Substitutions in a nanobody against a MalT-like TPR protein

The target is a MalT-like TPR region domain-containing protein from Hungatella hathewayi.

Target sequence: MSLSNRLIQQYQNSMTTNHSVFREVLKMTEECLTLAEHEFEKKGAVYMSLGNLYVTVEDWKKALEYFKLAKKQFTISNSRYLESAEMAIGIYENY

Starting nanobody, numbered sequentially along the chain: DVQLQASGGGSVQAGGSLRLSCVASQNISNFLFMGWYRQVPGSQRERVALIGRGRIQYAGSVEGRFTISRDNAKNSIYLQMNNLKPEDSAVYYCRADRLAAYWGQGTQVTVSS

The predicted pose of the binder on its target:
């Protein structure tokens, strides 16, 4: 999902902890999720972007939730991105 | 479009130390995580250490001996390897993920008895 990834990258590059910028990026990323409803690999990529976005604000629980959702979509689509979702889960799992 | 350059490998005796470096061509804050893998001929690459935002994970075989770190200003991650053992001998690869994995060139680590 190139649009969602570009938005996350723009937020990270802005060097900001600005709460309004985070919320704007979140809203746009969630809208991408609606557009990707029926395409499993694209939906998985949007979930990865949501997970990464919540990592930037240190909401580990939400980040992990979205990485797990991404894994589910990549499993269904037999995506080459499955390993990345599995790695993200392993890194951010809190046990 | 992402280039990773690994360096710092070499030969040491058991018990010695080495420090690996990996420099990215892009701002490393853009990656979901980075890390180190290693591979001996005839085997699959195995995970050694991963670093995300505020989170670090090690393979059990290296925990307590290896330390991964990052320096955002230098777009680099490092692997400090202490108390090296012959079984640590491998080609070490740097990895970065945003959605797909990017891999660096390997750097050889050889630990002799």
């Amino acid at each position: 999902m190139s649009l969602s990834n570009r938005l996350i990258q723009q937020y990270q590059n802005s060097m900001t902890t600005n709460h309004s910028v985070f919320r704007e990026v979140l809203k746009m990323t969630e809208e991408c999720l609606t557009l990707a409803e029926h395409e499993f690999e694209k939906k998985g990529a949007v979930y990865m972007s949501l997970g990464n976005l919540y990592v930037t604000v240190e909401d580990w629980k939400k980040a992990l939730e979205y990485f797990k959702l991404a894994k589910k979509q990549f499993t269904i689509s037999n995506s080459r991105y499955l390993e990345s979702a599995e790695m993200a889960i392993g890194i951010y799992e809190n046990y | 479009d992402v280039q990773l350059q690994a360096s710092g490998g070499g030969s040491v005796q058991a018990g010695g130390s080495l420090r690996l470096s990996c420099v990215a061509s892009q701002n490393i804050s853009n990656f979901l995580f980075m890390g180190w893998y290693r591979q001996v001929p005839g085997s699959q690459r195995e995970r050694v250490a991963l670093i995300g935002r505020g989170r670090i994970q090690y393979a059990g075989s290296v925990e307590g001996r290896f330390t991964i770190s990052r320096d955002n200003a230098k777009n680099s991650i490092y692997l400090q390897m202490n108390n090296l053992k012959p079984e640590d001998s491998a080609v070490y690869y740097c990895r970065a993920d945003r959605l797909a994995a990017y891999w660096g060139q390997g750097t050889q680590v050889t630990v002799s008895s």

All structures and binding outcomes here come from computational prediction rather than measurement.

Round 1. Is R53Y/Q57L predicted to make the starting nanobody less effective at binding? Result: Yes, less effective. In the parent, the best design so far, CDR2 residue R53 rests against target V55 and T56, while Q57 hydrogen-bonds to the backbone of target G90. Leucine's side chain cannot make that bond, but the variant has no reliable pose, and neither substitution can be singled out.

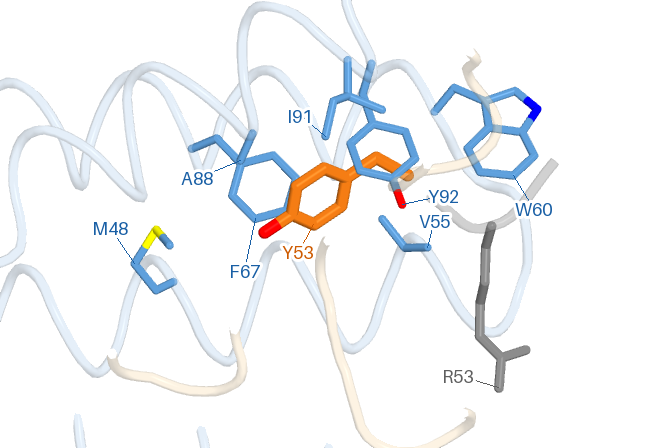
R53Y overlaid on the parent's pose near target V55, W60 and Y92, with the old side chain gray, the new one orange and target residues blue. Dashes in these pictures mark polar contacts in a single prediction; the text counts only contacts that most of the models share.

Round 2. Is L50I/R53V likely to gain or lose affinity for the target? Result: Likely to gain affinity. In CDR2, I50 keeps leucine's contact with target I91 and adds M87. V53 trades target T56 for W60, retaining V55 and the backbone hydrogen bond to Y92. Both branched side chains plausibly suit these nonpolar surfaces, and the pair is carried forward.

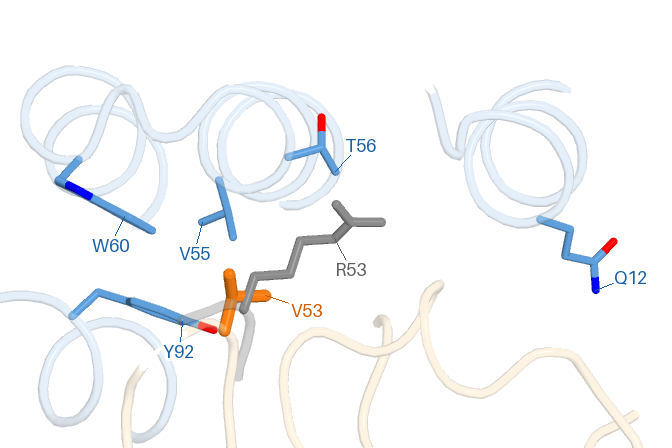
R53V with target V55, T56, W60 and Y92.

Round 3. Is L32M/F33L predicted to bind less well than the parent? Result: Yes, less well. The parent's CDR1 sets L32 against target N52 and F67, and F33 against M87 and I91. A more flexible methionine or the loss of the ring could loosen this packing, though the variant's placement is too uncertain to tell.

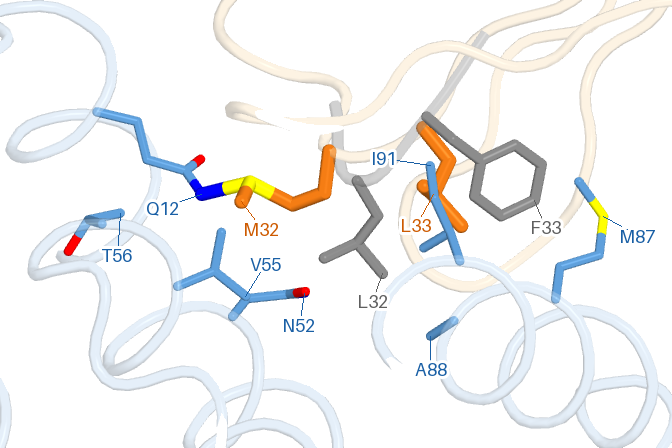
L32M/F33L with target N52, V55, M87 and I91.

Round 4. Does S29I/G52M make the nanobody less effective in the model? Result: Yes, far less effective. In this parent, S29 in CDR1 has no consistent target contact, and G52 in CDR2 only grazes target Y92. Added bulk may crowd the interface or reshape a loop, but no dependable pose emerges to show it.

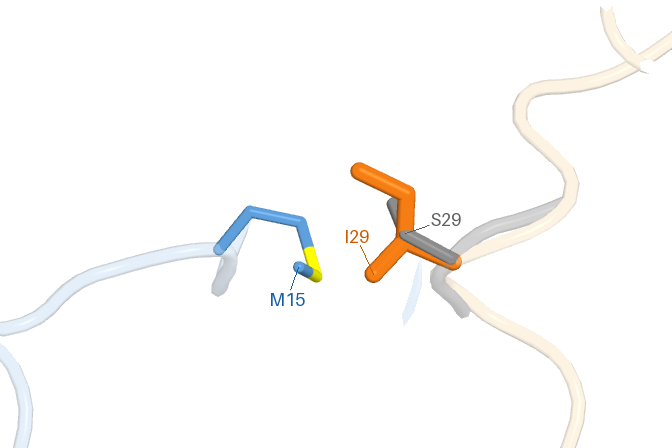
S29I overlaid on the parent's pose, with target M15.

Round 5. Should N30F be expected to gain or lose affinity? Result: It is expected to gain. This CDR1 position shifts its contact from target Q12 to Q9, and the nanobody's L99 picks up target F74. The ring may cover the glutamine's nonpolar stretch better than asparagine can. F30 joins the parent.

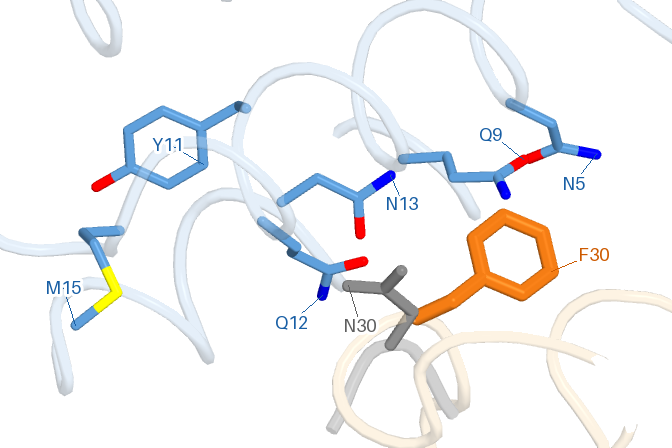
N30F with target Q9, Q12 and N13.

Round 6. Does L99F bind less well than the parent in the prediction? Result: Yes, far less well. L99 in CDR3 nestles among target A45, M48, F74 and Y81, with a backbone hydrogen bond to S84. Phenylalanine keeps only M48 and moves toward M1, N5 and S49, suggesting that the pocket cannot hold the ring. The backbone bond from nanobody G54 to target Y95 also disappears.

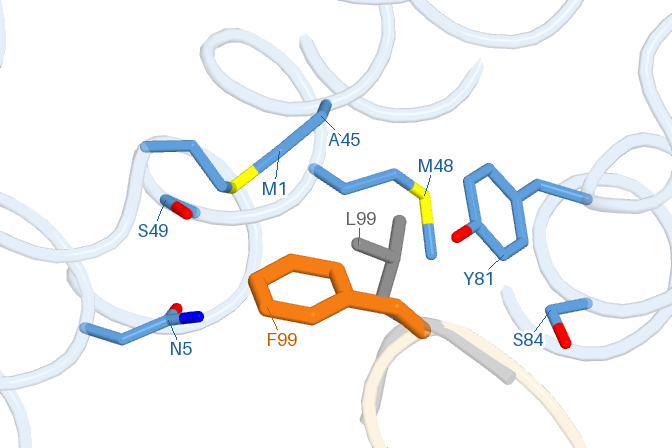
L99F with target M1, N5, A45, M48, Y81 and S84.

Round 7. Is S29A/Y102H predicted to render the nanobody less effective? Result: Yes, less effective. A29 retains the backbone hydrogen bond that S29 now makes to target Q12, and also leans on that residue. Neither tyrosine nor histidine at CDR3 position 102 engages the target consistently. Nanobody G54 loses its bond to target Y95, but the contacts offer no clear explanation.

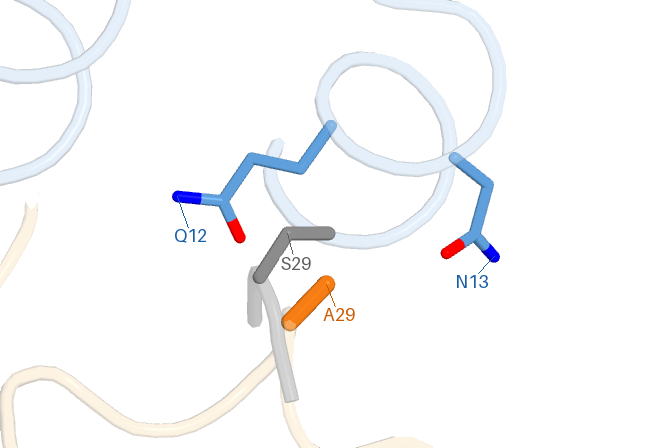
S29A with target Q12 and N13.

Round 8. Is V53R likely to gain or lose affinity? Result: Likely to lose affinity. Both residues touch target V55 and bond to Y92 through the backbone, so the contacts do not explain the difference. A compact nonpolar side chain may fit better than a long, charged one. This reversal supports a contribution from valine in round 2.

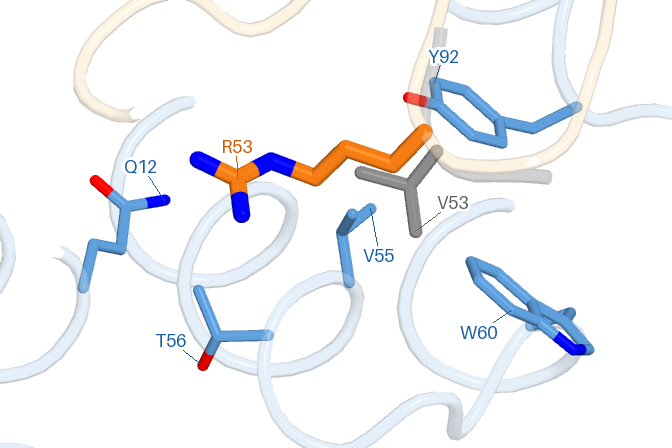
V53R with target V55, W60 and Y92.

Round 9. Is D97S predicted to bind less well than the parent? Result: No, about as well. CDR3 loses the hydrogen bond from D97 to target S84, and serine finds no lasting partner. Nanobody G54 and A100 also let go of target Y95 and Y81. These contacts appear dispensable here, but with no gain, D97 stays.

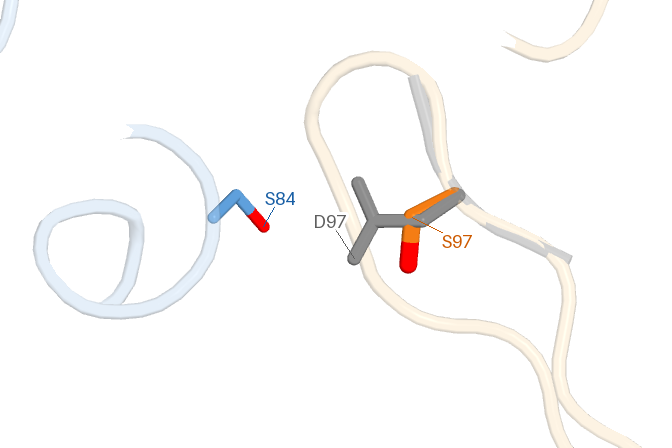
D97S with target S84.

Round 10. Does G54R make the nanobody less effective in the model? Result: No, more effective. Glycine at this CDR2 position offers only a backbone hydrogen bond to target Y95. Arginine instead lies against target W60 and E58 and forms a salt bridge with E58. Its long, positively charged side chain probably suits an aromatic ring beside an acid. R54 is kept.

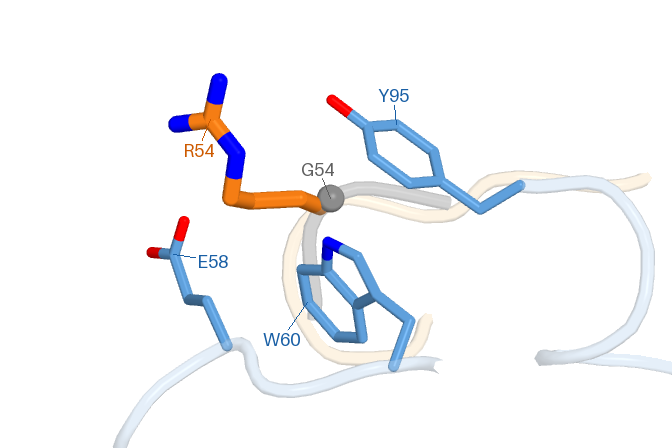
G54R with target E58, W60 and Y95.

Round 11. Should V53F be expected to gain or lose affinity? Result: It is expected to lose a great deal. F53 keeps valine's contacts with target V55, W60 and Y92 and adds E58. However, nanobody L32, R54 and Q57 come away from target V55, W60 and I91, respectively. The ring seems to win its extra contact by displacing its neighbors.

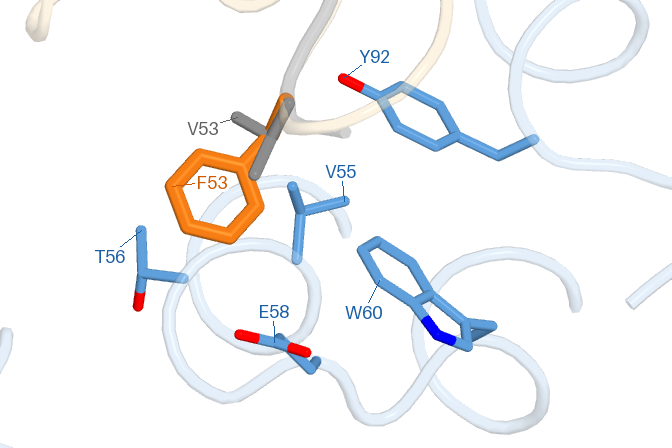
V53F with target V55, E58, W60 and Y92.

Round 12. With R54 in place, is L99F predicted to bind less well than the parent? Result: Yes, far less well. F99 again leaves leucine's pocket, touching only target N5 and M48. Nanobody N27 and S29 lose their hydrogen bonds to target N13 and Q12, and R54 separates from target W60. A poor fit in CDR3 apparently unsettles all three loops.

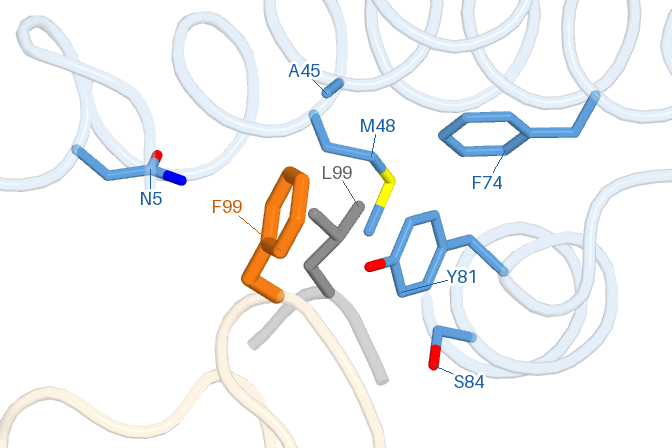
L99F with target N5, A45, M48, F74, Y81 and S84.

Round 13. Is V53F/L99F predicted to render the nanobody less effective? Result: Yes, far less effective. Rings replace both the valine against target V55 and W60 and the leucine in the pocket by target F74. The complex cannot be placed reliably, and nothing suggests that either substitution compensates for the other.

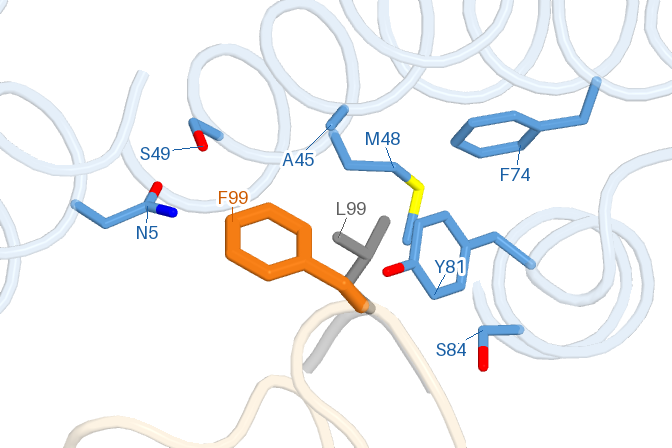
L99F in the double variant, with target A45, M48, F74 and Y81.

Round 14. Is I50N likely to gain or lose affinity? Result: Likely to lose substantially. Isoleucine spans target M87 and I91, whereas asparagine reaches only I91. Framework residue R47 also loses target M87, and nanobody R54 loses target W60. A polar amide is probably a poor cover for this hydrophobic patch.

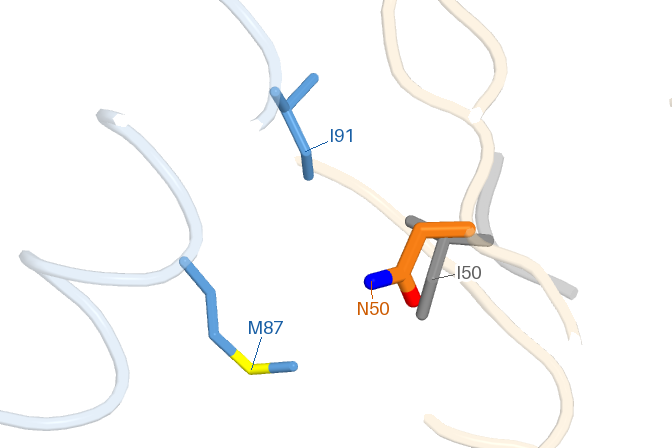
I50N with target M87 and I91.

Round 15. Does V53F/A100P bind less well than the parent in the prediction? Result: Yes, far less well. F53 exchanges target W60 for T56, and P100 in CDR3 only brushes target Y81, where alanine sat snugly. Nanobody F33 gains target A88, but N27, S29 and L32 lose target N13, Q12 and V55. V53F is already costly alone, so proline's share cannot be read from this pair.

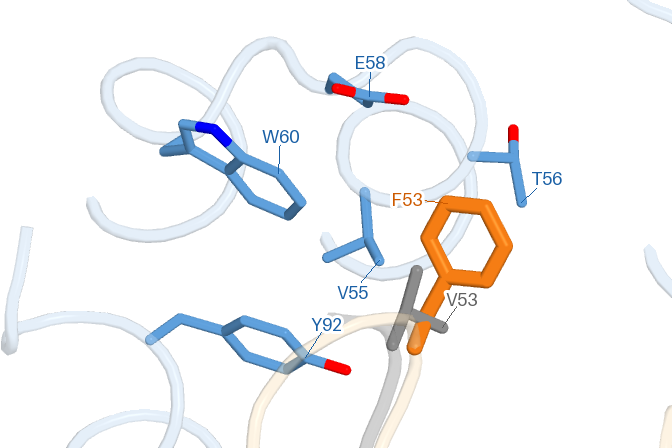
V53F in the double variant, with target V55, T56, W60 and Y92.

Round 16. Does F33Y make the nanobody less effective in the model? Result: Yes, far less effective. F33 lies on target M87 and I91, and tyrosine adds just a hydroxyl. That group may lack room or a polar partner, although there is no trustworthy pose to check this against.

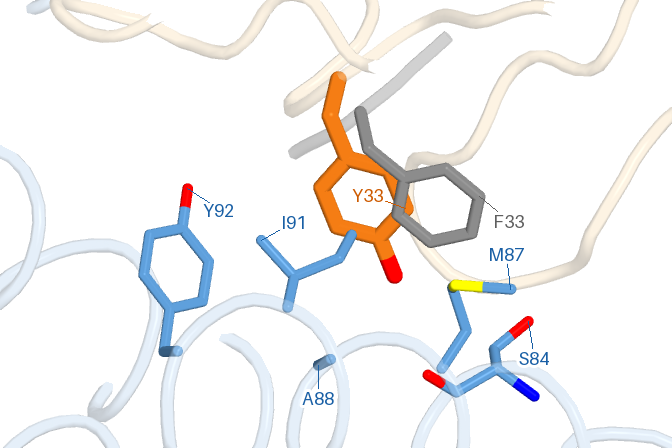
F33Y with target M87, A88, I91 and Y92.

Round 17. Should A100P be expected to gain or lose affinity? Result: It is expected to lose heavily. The contact with target Y81 fades, nanobody S29 loses its bond to target Q12, and L32 loses target V55 and A88. Since position 100 also left Y81 in round 9 at no evident cost, proline's constraint on the CDR3 backbone is the likelier cause.

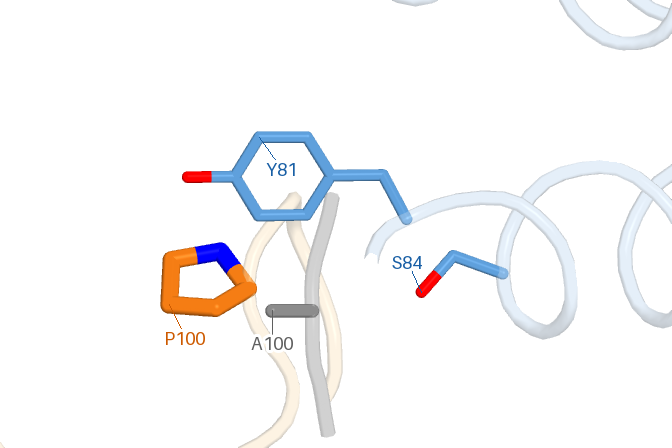
A100P with target Y81 and S84.

The best design overall comes from round 10 and carries N30F/L50I/R53V/G54R. It is predicted to bind far better than the starting nanobody, with moderate confidence in the modelled interface.

Final sequence: DVQLQASGGGSVQAGGSLRLSCVASQNISFFLFMGWYRQVPGSQRERVAIIGVRRIQYAGSVEGRFTISRDNAKNSIYLQMNNLKPEDSAVYYCRADRLAAYWGQGTQVTVSS

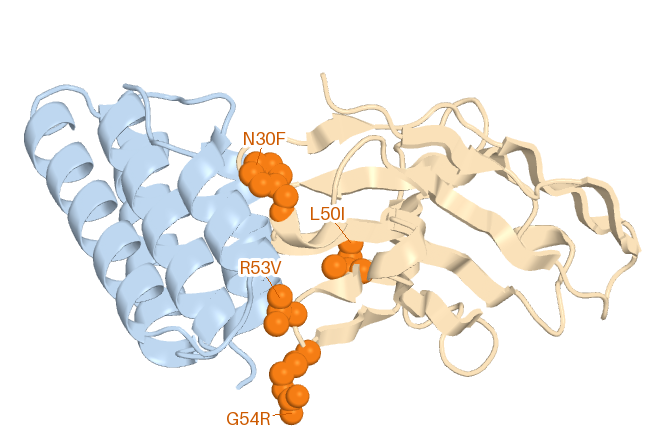
The final complex, with the target pale blue, the nanobody pale orange and side chains that differ from the start as orange spheres.

What does this target want from a binder? The predictions favor closely fitted nonpolar side chains: leucine at nanobody position 99 for the target's A45, M48, F74 and Y81 pocket, F33 and I50 over target M87 and I91, and a compact valine at 53 against target V55 and W60. They also favor phenylalanine at 30 against target Q9, arginine at 54 beside target E58 and W60, and alanine over proline at 100.

Nanobody L32 packs broadly around target N52, F67 and Y92, though it is never varied alone. The salt bridge from nanobody R95 to target E83 is untested, while D97 can become serine with little predicted change. The predictions argue against phenylalanine at 53 or 99, arginine at 53, tyrosine at 33, asparagine at 50 and proline at 100.